Tuning a minibinder against a PaaI family thioesterase

A phenylalanine stands out from a helix of our target, a PaaI family thioesterase, in a nonpolar patch bordered by charged residues. The structures here are modeled rather than measured, so read every effect on binding as a prediction.

Target sequence: MANPADIVPFAKLTGIEIQTLEKDRVVGTLTVRSEICNIASGPAASIHGGALMTFADALGAFGAFQNLPEGCEASTTSESKTNFLSHAPIGSVLTGEAVPLKVGKRLSVWQTKITREDGELVAVVTQSQIYL

Starting binder: MSLEERLARLEESIRRARSRYEKLTQRIEVAKRRGERYGEDEERNYFARAVLEQLEALRADLRRKLAAV

Predicted starting complex, target first:
Amino acid sequence: MANPADIVPFAKLTGIEIQTLEKDRVVGTLTVRSEICNIASGPAASIHGGALMTFADALGAFGAFQNLPEGCEASTTSESKTNFLSHAPIGSVLTGEAVPLKVGKRLSVWQTKITREDGELVAVVTQSQIYL
Amino acid sequence: MSLEERLARLEESIRRARSRYEKLTQRIEVAKRRGERYGEDEERNYFARAVLEQLEALRADLRRKLAAV
């Protein structure tokens, strides 16, 4: 029970951990395990693109909730675009940093940069969160 | 920004998150008593709880940092 994000079942499945949760900055980590890779083992095994998408979606969702406007009760992802830039092999610890590009009354837009420990950019995600 | 200022922002976030969680919890309880649908509210309340618990964990971490200074 060390990771509060585990209450969200898919975050538990992937192993996302939140390190910073502020209105204008959300930082998390994700360790690349075989279960979230493109193939199960071997030197070609690298994090699956869907796990990267999930990682960024979670960070943006937490950020959007921190900015929930008066009168709104939820937020949801309405659009997400991912650029996959580098591989991340099994054992890598990835850092995702989500910052808002815009926070409005009807939606907010978040950009998440996902990097390897050596600083190399693994993916960049831009997503829209609609307030309900 | 100082650790004290970060803690103050975090406390505000916690108060808002708690209020949302408690409102949804109460709304679900009322719906159950009335035999009405509450599945959408349950989904929203799961995330509201996740946000609240995450903020509380971060506050505990920040308080430890302040105590070490």

That phenylalanine is the target's F65. The 69-residue binder approaches it with two helices: helix 1 presents mostly arginines, while helix 2 lies across target F65, F62 and L21. Each variant is made from the template, meaning the best design so far, and compared with it.

1. What does R49P do in the binder's helix 2? Prediction: It is expected to impair binding severely. R49 only grazes target I7, yet with proline the binder has no reliably modeled position. Proline lacks the backbone NH that a helix needs for hydrogen bonding, so it probably distorts helix 2.

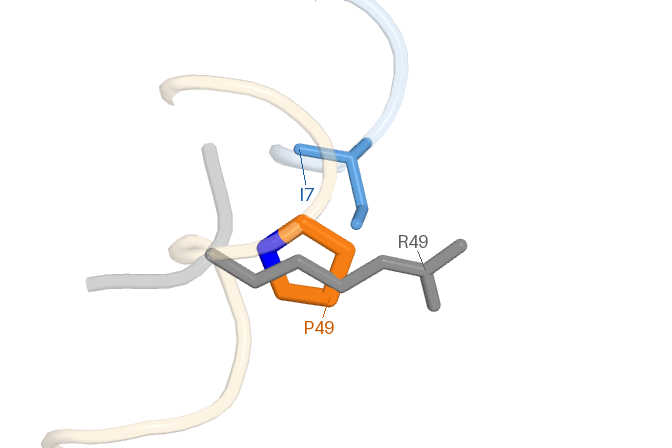
R49P is overlaid on the template's pose near target I7, with the old side chain gray, the new one orange and the target residue blue. Dashes in these pictures mark polar contacts in a single prediction; a bond that most other predictions lack is treated as absent in the text.

2. How about an aromatic ring at the same place, R49Y? Prediction: This mutation is predicted to diminish binding. Tyrosine is easier on a helix than proline, but the complex is again uncertain. Arginine's faint contact with target I7 does not explain the result.

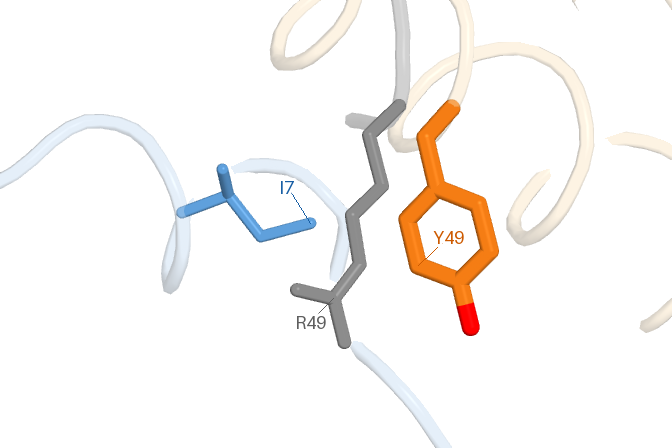
R49Y is shown beside target I7.

3. What follows from R9F, in helix 1? Prediction: The change is predicted to diminish binding sharply. R9 forms a salt bridge with target D24, and the variant cannot be placed with confidence. A nonpolar ring cannot pair with a carboxylate, which may make it a poor match for this charged edge.

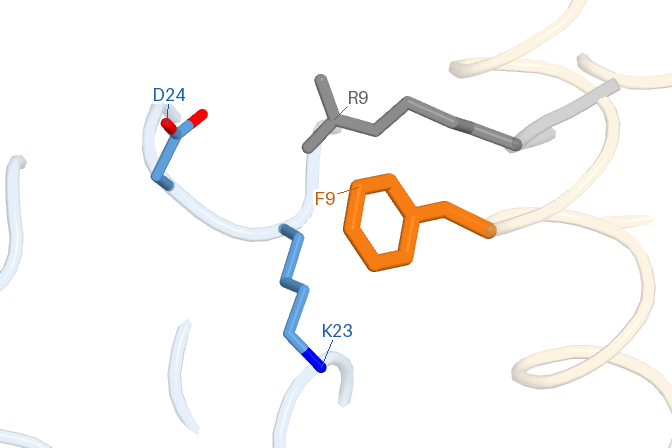
R9F appears with target K23 and D24.

4. And one residue along, with L10Y? Prediction: It is predicted to boost binding greatly, and the variant becomes the template. Leucine has no lasting contact with the target. Tyrosine rests against target L21 and E22 and hydrogen-bonds to the backbone of L21. Its longer reach apparently bridges a gap, with a ring for packing and a hydroxyl for the exposed backbone.

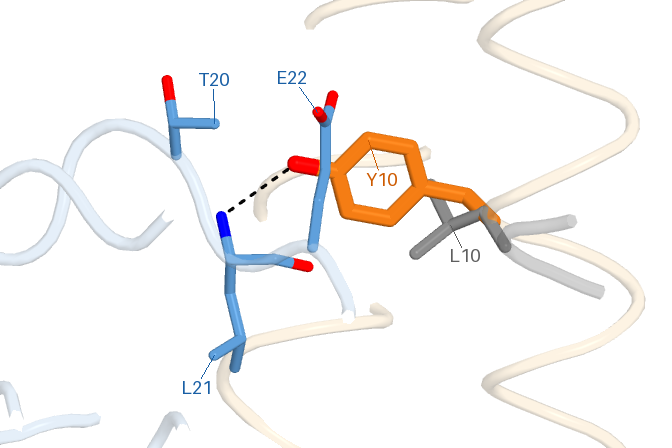
L10Y is drawn with target T20, L21 and E22.

5. What happens when A50L enlarges a small residue in helix 2? Prediction: Leucine is predicted to impair binding. The contact at position 50 shifts from target I7 to F62, while binder F47 loses target V8 and binder Q54 loses target L21. The added bulk seems to unsettle its neighbors.

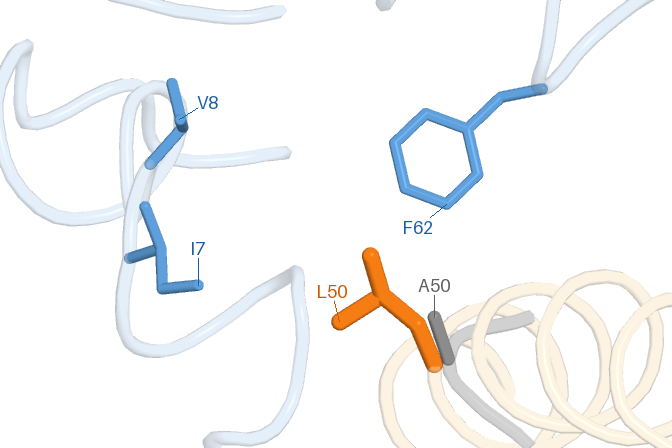
A50L is seen with target I7, V8 and F62.

6. Suppose the mutation is A50K instead? Prediction: Lysine is also predicted to diminish binding. It lies against target D6 in place of I7. Binder Q54 trades target L21 for I7, and binder Y46 loses both its packing against I7 and its hydrogen bond to that backbone. Both replacements suggest that position 50 has little room to spare.

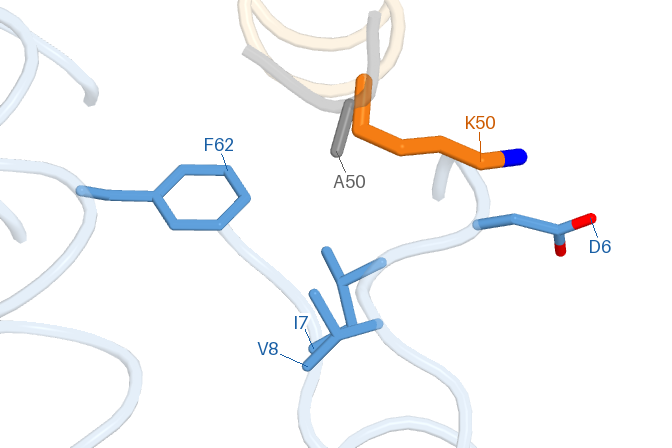
A50K is shown with target D6, I7, V8 and F62.

7. What comes of exchanging a ring for a charge in helix 2, F47R? Prediction: The exchange is predicted to impair binding badly. Phenylalanine nestles among target V8, A61, F62 and F65, whereas arginine hydrogen-bonds to the backbone of target S75. That bond is probably poor compensation for leaving the nonpolar patch uncovered.

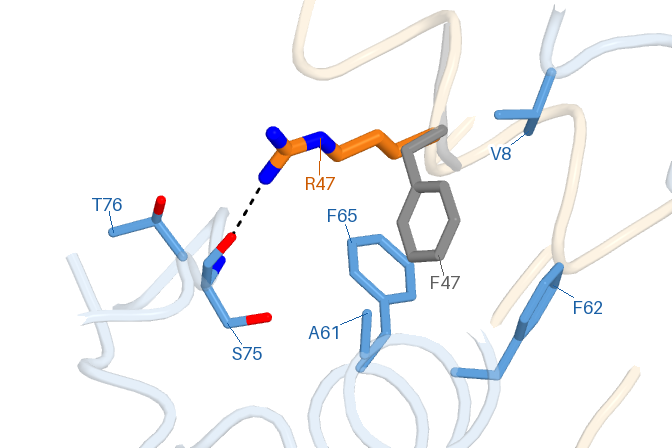
F47R appears with target V8, A61, F62, F65 and S75.

8. How does R20I, in helix 1, fare? Prediction: It is predicted to improve binding and joins L10Y in the template. Arginine touches target F65 and L68, and isoleucine keeps only F65. Nearby, however, binder S13 gains a hydrogen bond to target Q66, and binder R16 gains one to the backbone of target L68. A compact nonpolar group against the ring may let helix 1 settle more favorably.

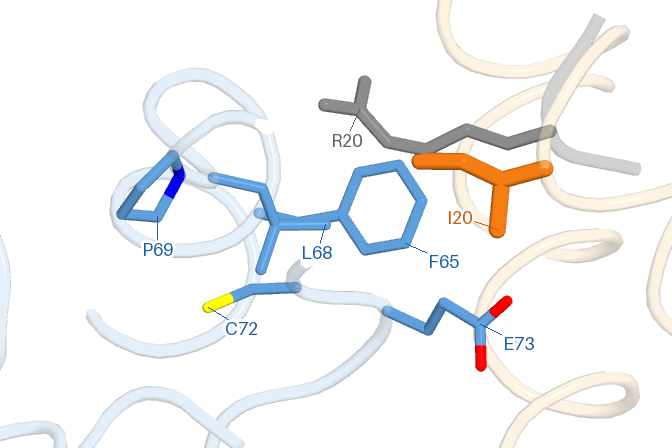
R20I is drawn with target F65, L68, P69, C72 and E73.

9. What if R16E in helix 1 comes together with F47K? Prediction: The pair is predicted to diminish binding. E16 replaces an encounter between like charges with a salt bridge to target K23, but gives up hydrogen bonds to the backbone of target Q66 and L68. K47 merely brushes target F65 and S75, while binder A57 picks up target P4. Losing the ring's packing is a plausible cost, as in F47R, though the effect of R16E alone is unknown.

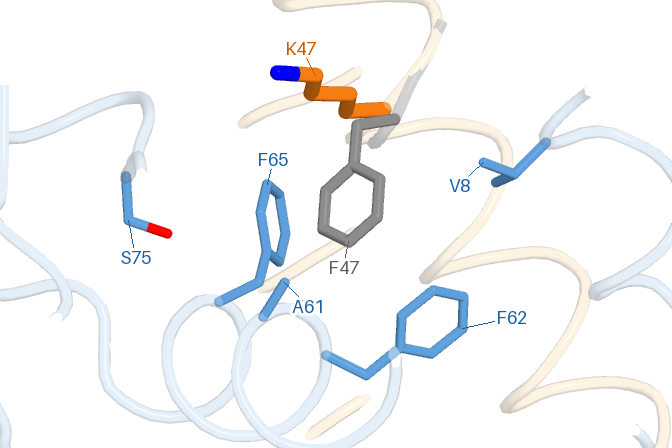
F47K is seen with target V8, A61, F62, F65 and S75.

10. What do S13Q and R44I, one in each helix, do together? Prediction: They are predicted to impair binding. Q13 keeps the hydrogen bond to target Q66 and adds one to the backbone of target L21. I44 lies against target E73 and A74 but lacks arginine's salt bridge to E73. Binder Y10 also loses target E22, and binder L55 loses Q66. These losses may outweigh the gains, but neither mutation can be singled out.

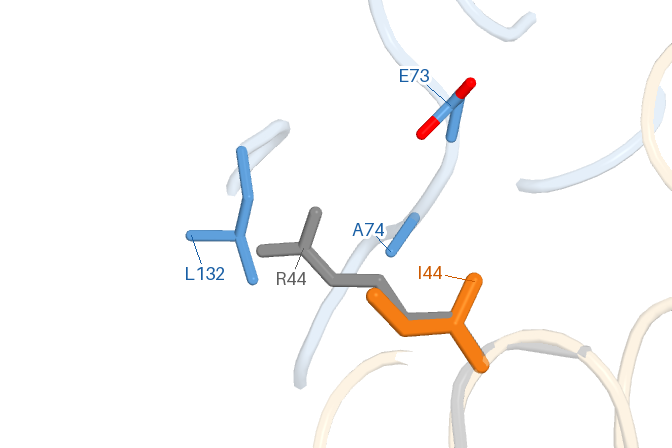
R44I is shown with target E73, A74 and L132.

11. Where does A48D, an acid in helix 2, take us? Prediction: Aspartate is predicted to diminish binding greatly. Alanine's methyl group sits against target F65, and the variant yields no trustworthy arrangement. Pressing a carboxylate against that ring would likely strip away its water without supplying a partner for its charge.

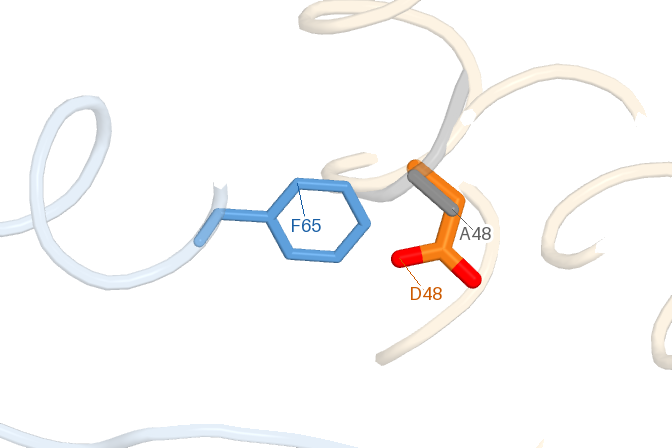
A48D appears beside target F65.

12. What about R44H on its own? Prediction: It is predicted to leave binding essentially unchanged, so the template keeps arginine. Histidine retains the contact with target A74 and drops the salt bridge to target E73, while the binder's I20, K23 and L24 come to rest against E73. The bridge appears dispensable here, perhaps because the new packing offsets it.

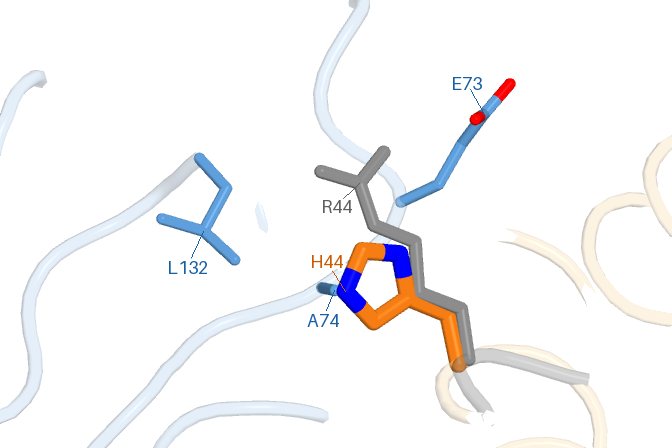
R44H is drawn with target E73, A74 and L132.

13. How do R44Q and L55E, both in helix 2, play out? Prediction: Together they are predicted to impair binding severely. In the template, R44 meets target E73 and A74, and L55 leans on target L21 and Q66. The variant's placement is too uncertain to read contacts from. Since position 44 tolerates histidine, suspicion falls on the new charge beside nonpolar L21, although this pair cannot prove it.

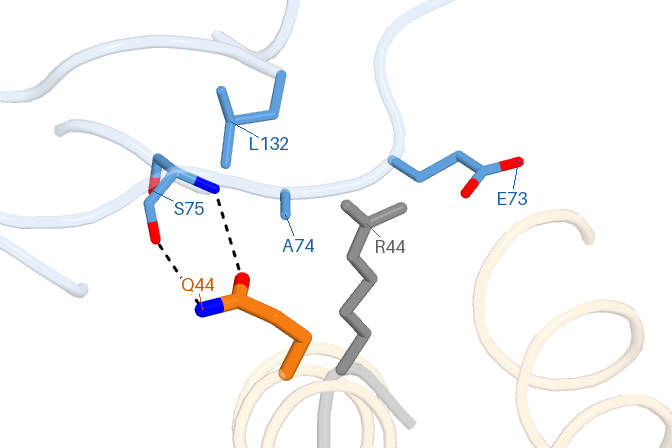
R44Q is seen with target E73, A74, S75 and L132.

14. What if F47Y adds a hydroxyl while V51A trims a side chain one turn away? Prediction: This combination is predicted to diminish binding sharply. Y47 keeps target A61, F62 and F65 and hydrogen-bonds to the backbone of F62, but loses V8. A51 still touches F62 and F65, and binder Q54 moves from target L21 to F62. A buried hydroxyl, thinner packing from alanine, or both could be responsible.

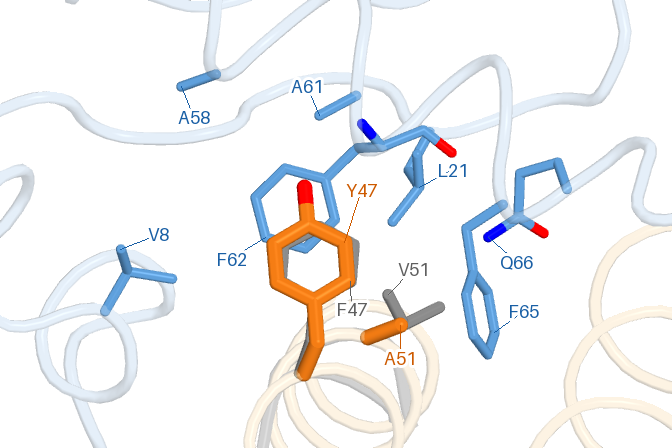
F47Y and V51A are shown with target V8, L21, A61, F62 and F65.

15. What should we expect from E53P, also in helix 2? Prediction: It is predicted to impair binding drastically. Glutamate lies against target I7, and with proline no dependable complex emerges. As at position 49, the likely trouble is a disrupted backbone in the helix that carries most of the interface.

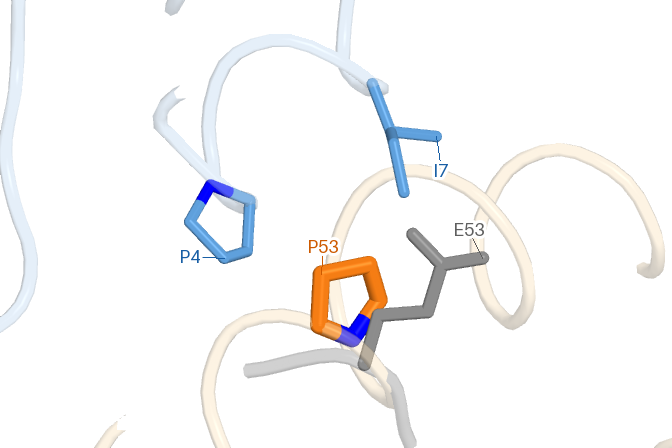
E53P is overlaid on the template's pose near target P4 and I7.

16. How does helix 2 respond to R49L with L58N? Prediction: The two are predicted to boost binding, and both enter the template. L49 packs against target I7, which arginine only skims. N58 exchanges leucine's packing along target Q19, T20 and L21 for hydrogen bonds to the backbone of Q19 and L21. Binder A50 gains target F62 and binder E53 gains target P4, although binder S13 loses its bond to target Q66. Leucine plausibly suits its nonpolar neighbor, and an amide the exposed strand, but the credit cannot be divided.

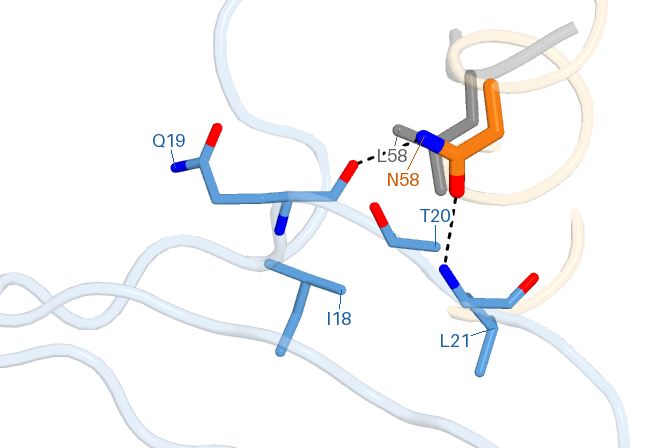
L58N appears with target I18, Q19, T20 and L21.

The best design overall carries L10Y, R20I, R49L and L58N. It is predicted to bind far better than the starting binder, and its interface is modeled with confidence.

Final sequence: MSLEERLARYEESIRRARSIYEKLTQRIEVAKRRGERYGEDEERNYFALAVLEQLEANRADLRRKLAAV

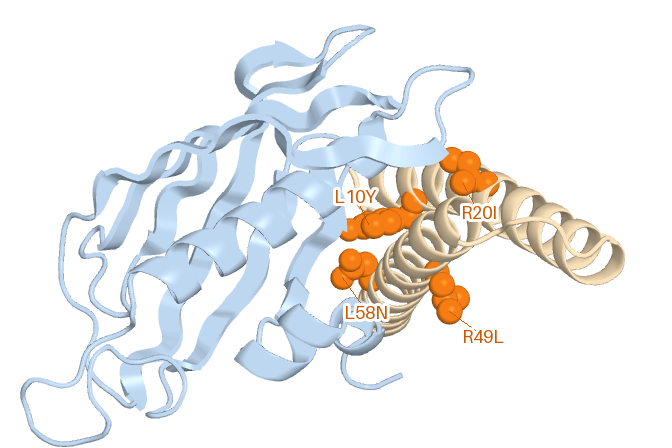
The whole final complex shows the target in pale blue and the binder in pale orange, with orange spheres for the side chains that differ from the start.

So what does this target want from a binder? At the center, the predictions favor close nonpolar cover for target F62 and F65. The binder supplies it with phenylalanine at 47, valine at 51, small alanines at 48 and 50, and isoleucine at 20. Leucines at 49 and 55 extend that cover to target I7 and L21.

Along the target strand from I18 to E22, the predictions favor side chains that can hydrogen-bond to backbone. Tyrosine at binder position 10 has the clearest support, alongside the original glutamine at 54 and asparagine at 58, which is tested only with R49L. At the rim, the models favor keeping binder R9 opposite target D24, while position 44 accepts either arginine or histidine.

The predictions argue against proline within helix 2, charge at 47 or 48, bulk at 50, phenylalanine at 9 and tyrosine at 49. Paired mutations also suggest caution with a hydroxyl at 47, a smaller residue at 51 or an acid at 55. A new polar contact seems worthwhile only when the central nonpolar packing survives.